# Designing a minibinder against eIF3f

The target is the MPN domain of human eukaryotic translation initiation factor 3 subunit F (eIF3f).

Target sequence: VRLHPVILASIVDSYERRNEGAARVIGTLLGTVDKHSVEVTNCFSVPHNESEDEVAVDMEFAKNMYELHKKVSPNELILGWYATGHDITEHSVLIHEYYSREAPNPIHLTVDTSLQNGRMSIKAYVSTLMG

Starting binder: NDPNLTDRDAALIFYRGMQGIAELLNRGFRSKQDRINTLRYIISRLEEIIYIVEYPDELRKMAERTKRRYERLLRIVEAQ

The predicted pose of the binder on its target:
């Protein structure tokens, strides 16, 4: 998986603009697929609401954004999704499953912007899990 | 006047507006009043987008549907 530096800058910028105590940033990854590589060239944030009891990522919003994106840049496809911080709950599984409907091998990036050791931690997960 | 250019321009305007809306929603809220103020601003922005994209009917309907969703959410938040 190749990430354009502008994608990381966009994620960090969104994270830094959030209000103190705000939830993490979640969004959609866009780009192109080569034979053996996936290139992330664009992204957009997706509204979400975190609660202990509910999955709250607005997937209808994401679908609408993708439809608009196709009219603007038809060569870029949904590749997956990203989240700042660490999300290992069943919410992550549900979100990933939803993106699987749009991409056969969706990417899940976690970007830890906490700077715990002075560095951003980036992890990428690729899954073909359909269920 | 190029209708295809107009449709693409309208889509870009809507796309950028929606990006801004998502950024506002994902910042979180400091209070109930902050959430109400933010939702009212979002609805106002969608009204502006609807005005701009009124004649690509598909895009206008999408924006109107989105606005109605946030109007419903605003009413829910106000009732809390």
């Amino acid at each position: 998986v190749r990430l354009h530096p502008v994608i990381l800058a966009s994620i960090v910028d969104s994270y830094e603009r959030r209000n103190e105590g705000a939830a993490r940033v979640i969004g959609t990854l866009l780009g192109t697929v080569d034979k053996h590589s996936v290139e992330v060239t664009n992204c957009f944030s997706v509204p979400h609401n975190e609660s202990e009891d509910e999955v709250a990522v607005d997937m209808e919003f994401a679908k609408n954004m993708y439809e608009l994106h196709k009219k603007v840049s038809p060569n870029e496809l949904i590749l997956g999704w990203y989240a700042t911080g660490h999300d290992i709950t069943e919410h992550s599984v549900l979100i990933h499953e939803y993106y699987s409907r749009e991409a056969p091998n969706p990417i899940h990036l976690t970007v830890d912007t906490s700077l715990q050791n002075g560095r951003m931690s980036i992890k990428a997960y690729v899954s073909t899990l359909m269920g | 006047n190029d209708p295809n250019l107009t449709d693409r321009d309208a889509a870009l305007i809507f796309y950028r507006g929606m990006q801004g809306i998502a950024e506002l929603l994902n910042r979180g809220f400091r209070s109930k009043q902050d959430r109400i103020n933010t939702l009212r601003y979002i609805i106002s922005r969608l009204e502006e987008i609807i005005y701009i994209v009124e004649y690509p009917d598909e895009l206008r309907k999408m924006a109107e549907r989105t606005k109605r969703r946030y109007e419903r959410l605003l009413r829910i938040v106000e009732a809390q």

All structures and binding outcomes described here are computed predictions, not measurements.

## The end of helix 1 and the face of helix 3

The first variant, R27W+T66L, is far less likely to bind than the starting design, by the model. Binder R27, at the end of helix 1, originally makes a backbone-to-backbone hydrogen bond with target N19, while binder T66 in helix 3 only grazes target N64. With both replaced by hydrophobic residues, the model cannot place the binder reliably, and neither substitution can be singled out. The starting sequence remains the working design.

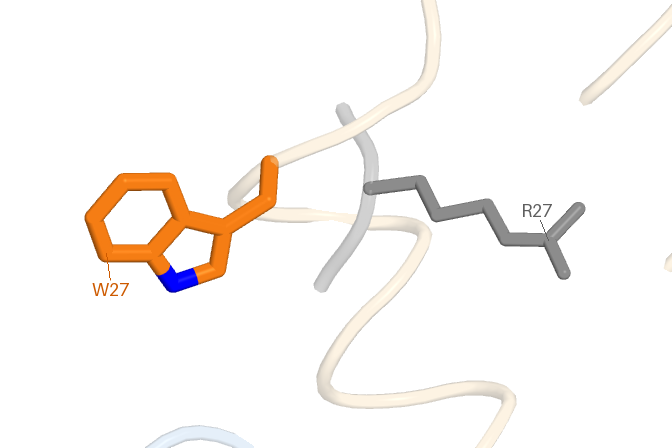
R27W, with the old binder overlaid on the new pose, the old side chain in gray and the new in orange; target residues, blue in the close-ups, are too distant to appear here. Here and below, any dashes link polar atoms that lie close in one sampled model; the text goes by what most predictions agree on, which may be fewer bonds.

E23Y+R30N+K61E leaves the predicted chance of binding about the same. In helix 1, binder E23 hydrogen-bonds to target S14 and S45; the tyrosine instead rests against target S14 and R17 and hydrogen-bonds to R17, so one set of contacts may offset the other. Binder A22 loses its contact with target S45, the shorter N30 in the binder's loop hardly reaches target N19, and binder position 61 has no steady partner either way. The variant is not kept.

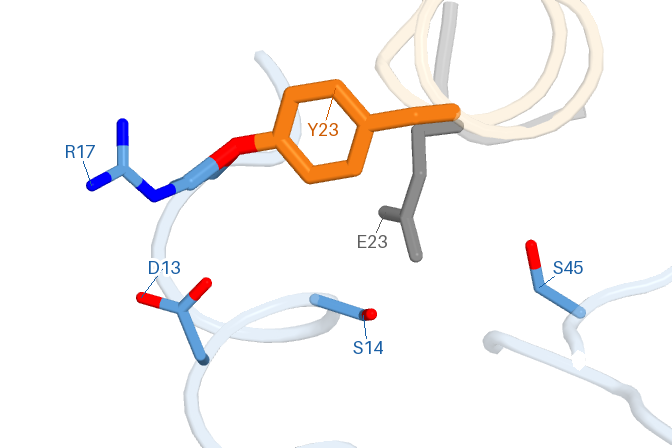
E23Y among target residues D13, S14, R17 and S45.

With F14V+R69K, the model finds binding far less likely. In the working design, F14 in helix 1 lies against target L68, and R69 in helix 3 forms salt bridges with target D58 and E60. The variant has no dependable placement on the target. Valine is still hydrophobic and lysine still positive, and the contacts do not explain so large a loss. The pair is dropped.

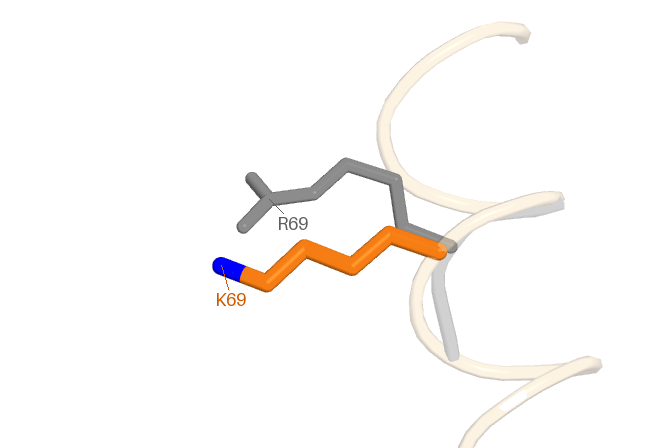
R69K, with the old binder overlaid on the new pose and no target residue near enough to draw.

R30N+L59D is also far less likely to bind, by the model, and is discarded. Binder R30 had rested on target N19, and binder L59 in helix 3 on target K71; now no reliable complex emerges. Aspartate might seem a natural partner for lysine, but much of a lysine side chain is hydrocarbon. Putting a charge against that nonpolar stem is a plausible cause, although the variant does not isolate it.

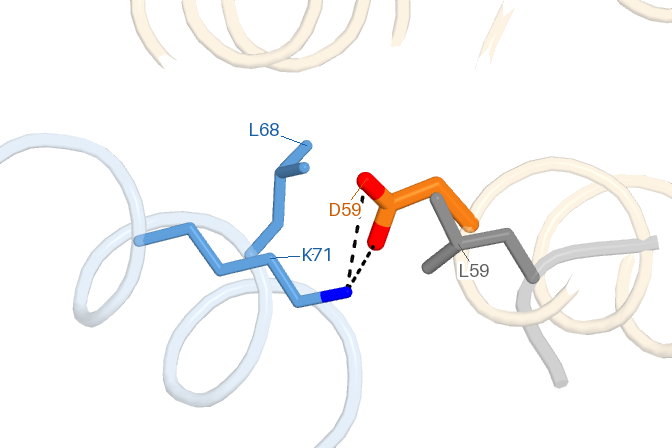
L59D beside target L68 and K71.

The triple substitution M18W+E23N+N26Y makes predicted binding far less likely. It alters three contact residues in helix 1 of the binder: M18 lies against target F61 and M65, E23 bonds to target S14 and S45, and N26 hydrogen-bonds to the backbone of target V46 and H48 and to the H48 side chain. The variant's position on the target is uncertain. Added bulk and lost hydrogen bonds could both contribute, and the working design stands.

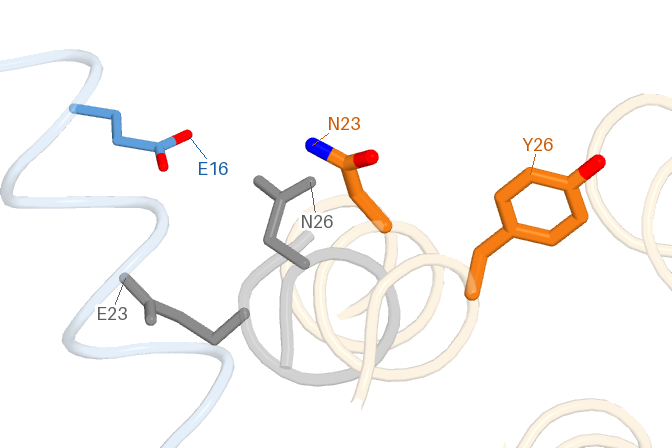
N26Y and E23N with target E16, the old binder overlaid on the new pose.

## The hydrophobic patch and the loop before helix 3

F14V+L59F is more likely to bind, by the model, and becomes the working design. Binder V14 keeps the contact with target L68, while F59 spans target L68 and K71, where leucine reached only K71. Binder A11 also meets L68, and the salt bridge from binder E58 to target K71 is lost.

In effect, an aromatic ring moves from helix 1 to helix 3, and the smaller valine may make room for it. Since F14V also appears in a variant that fares badly, it is best read here as half of a pair.

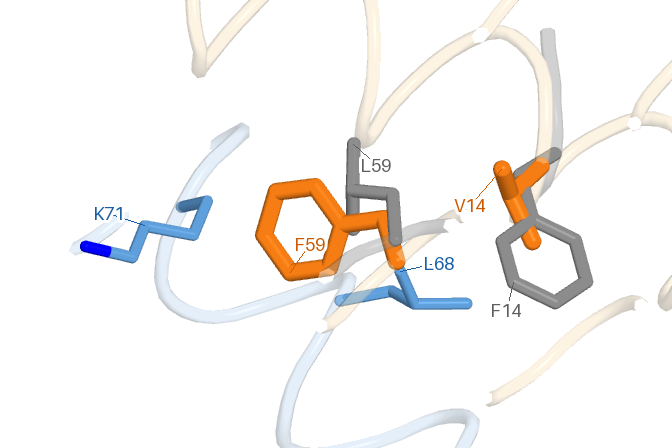
L59F and F14V with target L68 and K71.

The model rates M18L+L25M about as likely to bind as the working design. In helix 1, L18 touches target F61 and M65, where methionine at this stage touches only F61, but M25 gives up most of leucine's contact with target P47. Binder P3, I21 and N26 gain contacts with target K71, F61 and the H48 backbone, respectively. Additional contacts evidently need not improve the prediction, and neither substitution is kept.

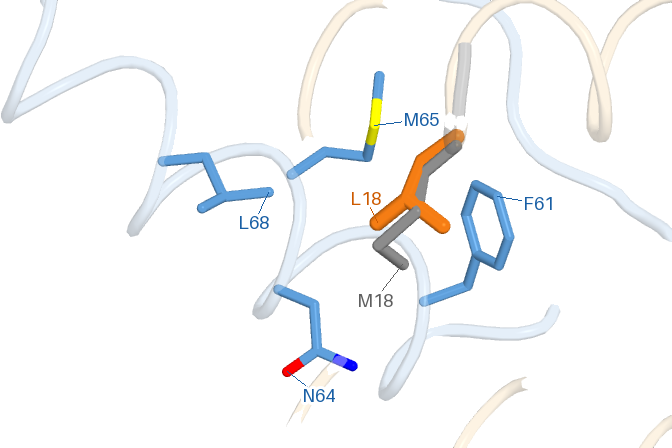
M18L among target F61, N64, M65 and L68.

P56H alone makes binding slightly more likely in the model and is carried forward. The position lies in the binder's loop before helix 3, and neither residue contacts the target steadily. The only interface change is that binder A11 leaves target L68, which does not explain the gain. Removing proline's backbone constraint may let the loop settle differently.

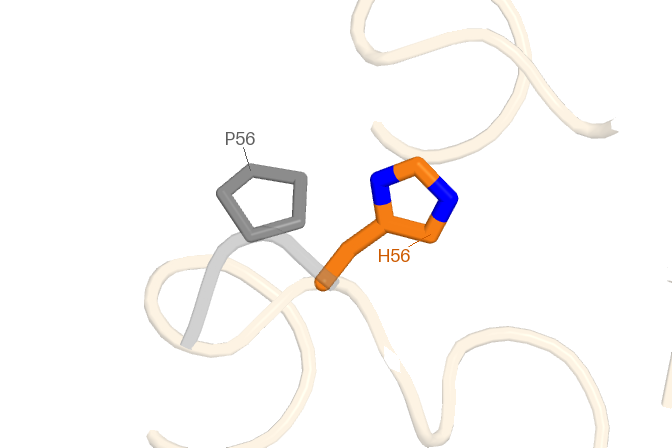
P56H, with no target residue close enough to show.

M62Y is less likely to bind, by the model, and is set aside. From helix 3, both methionine and tyrosine lie against target N64 and L68. Elsewhere, however, binder Y15 loses its hydrogen bond to target H69, and binder R27 comes close to the similarly charged target R17. A rigid ring may fit this site less easily than a flexible methionine, disturbing contacts some distance away.

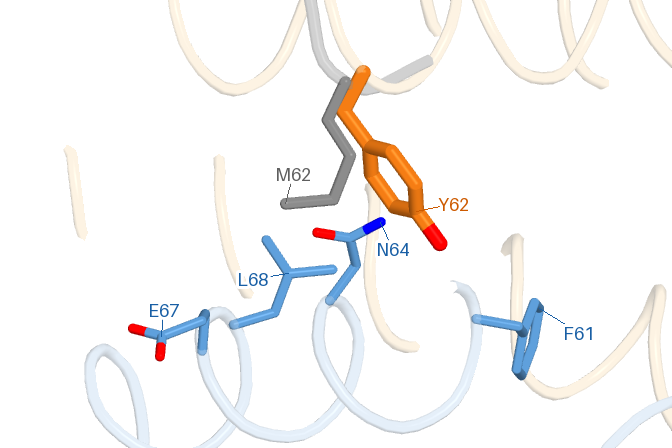
M62Y with target F61, N64, E67 and L68.

Y55D leaves the modelled likelihood of binding essentially unchanged. Neither side chain at this binder loop position has a lasting target contact. Binder E58 regains its salt bridge with target K71, while binder R27 approaches target R17, an attraction and a repulsion that may cancel. The working design stays as it is.

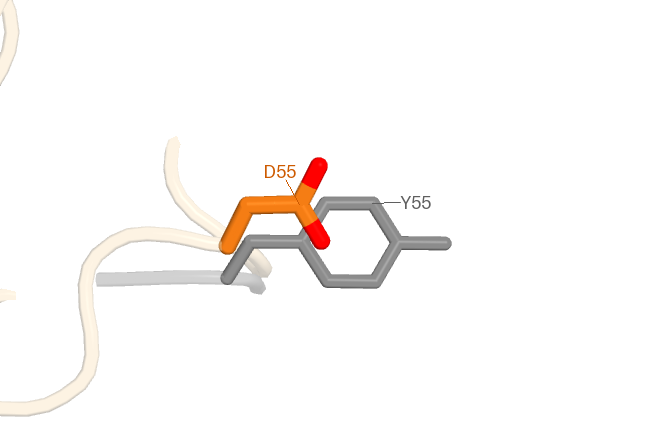
Y55D, with no target residue within drawing range.

## Polar contacts and positions outside the interface

For R8W+N26S, predicted binding is far less likely. Near the start of helix 1, W8 does what arginine did, touching target V72 and hydrogen-bonding to its backbone. Binder S26, however, loses asparagine's hydrogen bonds to target V46 and H48 and only brushes the surrounding surface. Binder Y15 also leaves target F44, and binder R27 nears the positive target R17.

New contacts from binder Q19 to target M65 and from the R27 backbone to target N19 do not compensate. Serine's shorter reach is the likelier cause, though the two substitutions are not separated. Both are dropped.

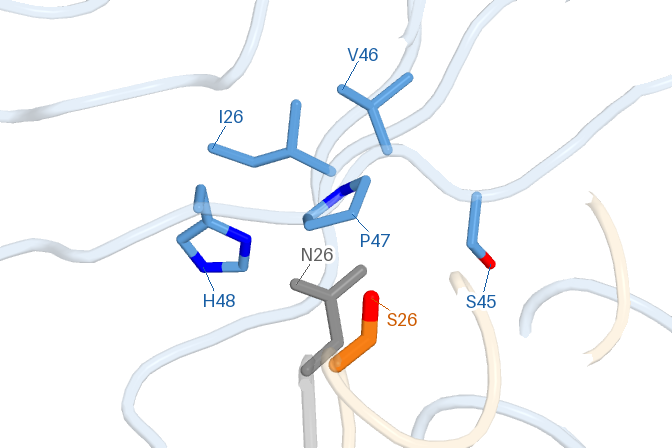
N26S with target I26, S45, V46, P47 and H48.

Y55D+R69K+E78L comes out slightly more likely to bind in the model, and all three enter the working design. Binder K69 preserves the salt bridge to target D58 but lacks arginine's packing against target E60. Binder positions 55 and 78, the latter near the end of helix 3, have no steady target contact. Y55D alone makes no clear difference, so the gain presumably involves the other two or the combination. Lysine is tolerated here, which cautions against blaming it alone for the result of F14V+R69K.

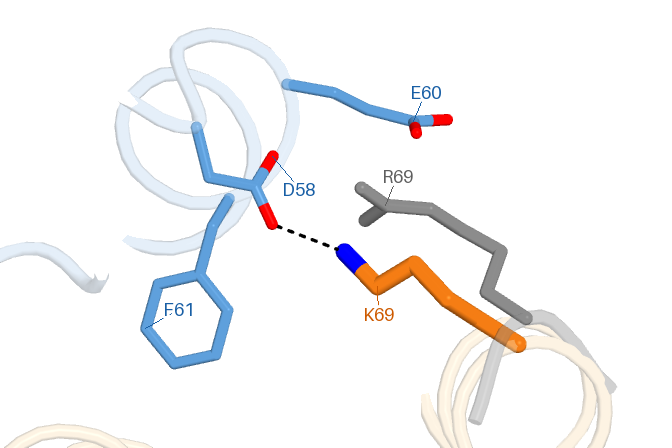
R69K with target D58, E60 and F61.

By the model, E23D+R35E+K69M is less likely to bind. Binder D23, a methylene shorter than glutamate, keeps the hydrogen bond to target S45 but loses that to S14. The uncharged binder M69 cannot form a salt bridge with target D58, and position 35 in helix 2 has no steady contact before or after.

Binder Y15 and N26 also lose their bonds to the target H69 and H48 side chains, although N26 gains one to target S45 and binder E58 pairs with target K71. Lost reach and lost charge are both reasonable explanations. The variant is not adopted.

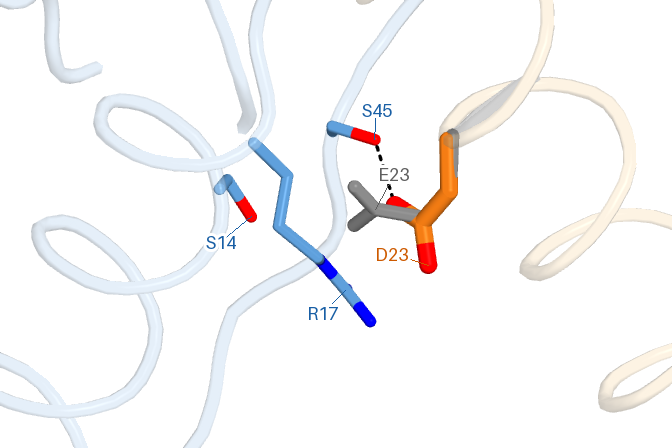
E23D with target S14, R17 and S45.

D9E+I49L makes the design slightly more likely to bind, by the model, and both substitutions are retained. These are conservative changes in helices 1 and 2 of the binder, neither in steady contact with the target, and the unchanged interface offers no explanation. Glutamate and leucine generally favor helices more than aspartate and isoleucine do, so the benefit may lie in the binder's own fold.

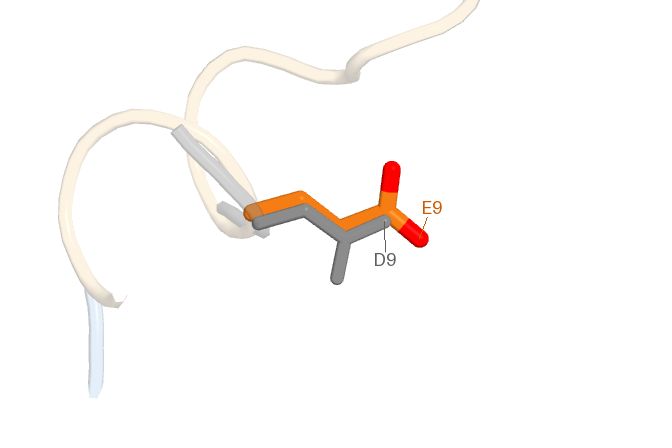
D9E, with no target residue near enough to appear.

## Side chains along helices 1 and 3

N26M+M62A is rated far less likely to bind, and the working design is unchanged. At binder position 26, methionine lacks the amide that bonds to target V46 and H48. At position 62, alanine removes most of the side chain that covers target N64 and L68. The model finds no trustworthy arrangement for the complex, plausibly because a polar anchor and a packing contact are disrupted together.

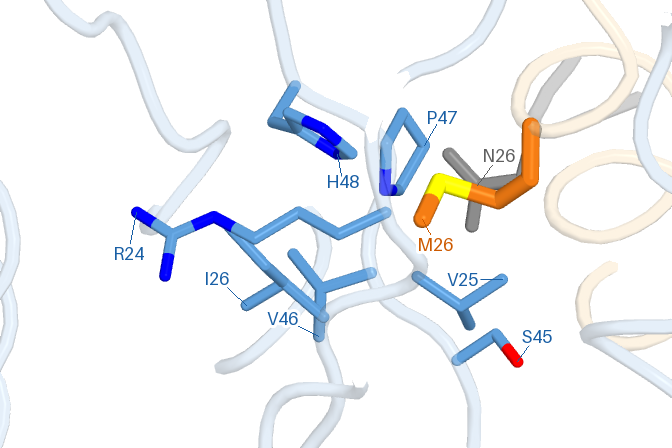
N26M with target R24, V25, I26, S45, V46, P47 and H48.

With K61E, the predicted likelihood of binding hardly moves. This binder residue in helix 3 has no steady target partner with either charge, which probably explains the tolerance. Binder N26 loses its bond to the target H48 backbone at no evident cost. The substitution is not carried forward.

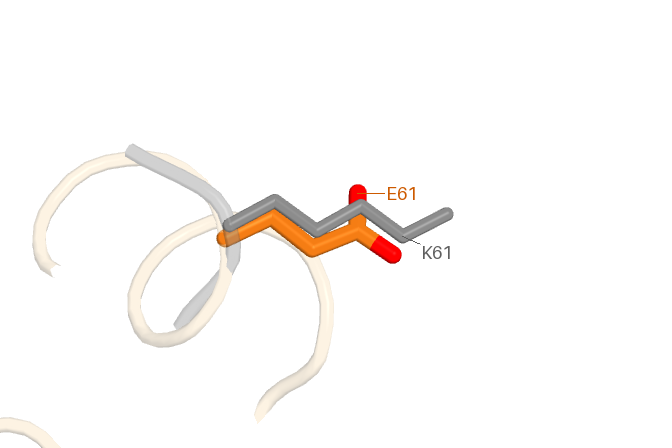
K61E, with no target residue close enough to draw.

M18Y+Y70W lowers the modelled likelihood of binding and is not kept. Binder Y18 retains methionine's contacts with target F61 and M65 and adds L68. In helix 3, binder Y70 had lightly touched target P47, D58 and F61, whereas W70 grazes only D58. Binder R30 gains a hydrogen bond to target N19, and binder N26 loses its bond to the target H48 backbone, a loss tolerated with K61E. The contacts give no clear cause, though the larger side chains may fit less well.

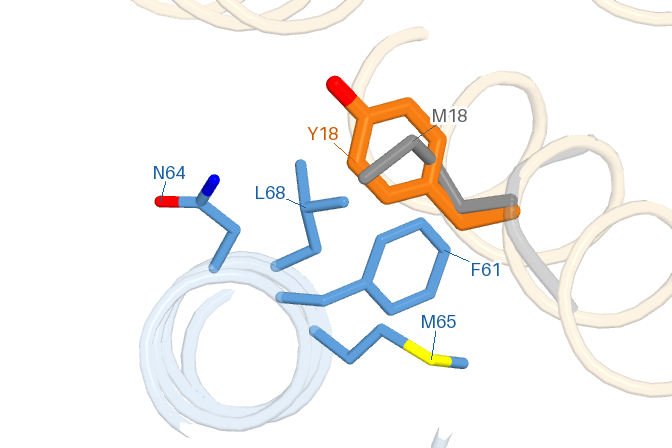
M18Y among target F61, N64, M65 and L68.

## The interface as a whole

The best design carries D9E+F14V+I49L+Y55D+P56H+L59F+R69K+E78L. By the model it is far more likely to bind than the starting design, although its interface is predicted with only moderate confidence.

Final binder: NDPNLTDREAALIVYRGMQGIAELLNRGFRSKQDRINTLRYIISRLEELIYIVEDHDEFRKMAERTKRKYERLLRIVLAQ

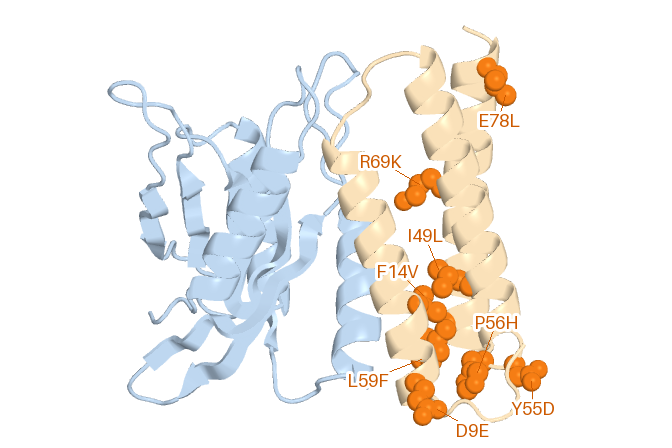
The final complex, with the target in pale blue, the binder in pale orange and side chains that differ from the start as orange spheres.

The predictions favor a binder that covers the target surface around F61, M65, L68, K71 and V72 with well-fitted, largely nonpolar side chains. Helix 1 supplies A11, L12, V14, Y15, M18, I21 and A22, with L25 reaching target P47, and helix 3 adds F59 and M62. The clearest gain pairs a small hydrophobic residue at binder position 14 with an aromatic one at 59. Methionine suits positions 18 and 62, and leucine appears acceptable at 18.

Around this patch, the model favors polar groups with enough reach: asparagine at binder position 26 for target V46 and H48, glutamate at 23 for target S14 and S45 (tyrosine finds alternative contacts), and a positive residue at 69 for target D58. The backbone of binder R27 and G28 holds target N19. Changes away from the interface bring slight gains at most.

The predictions argue against replacing binder N26, placing aromatic rings at 18 or 62, trimming 62 to alanine, putting aspartate at 59, shortening 23 or neutralizing 69. Of these, only M62Y is tested alone, so the other cautions are inferences from combined substitutions.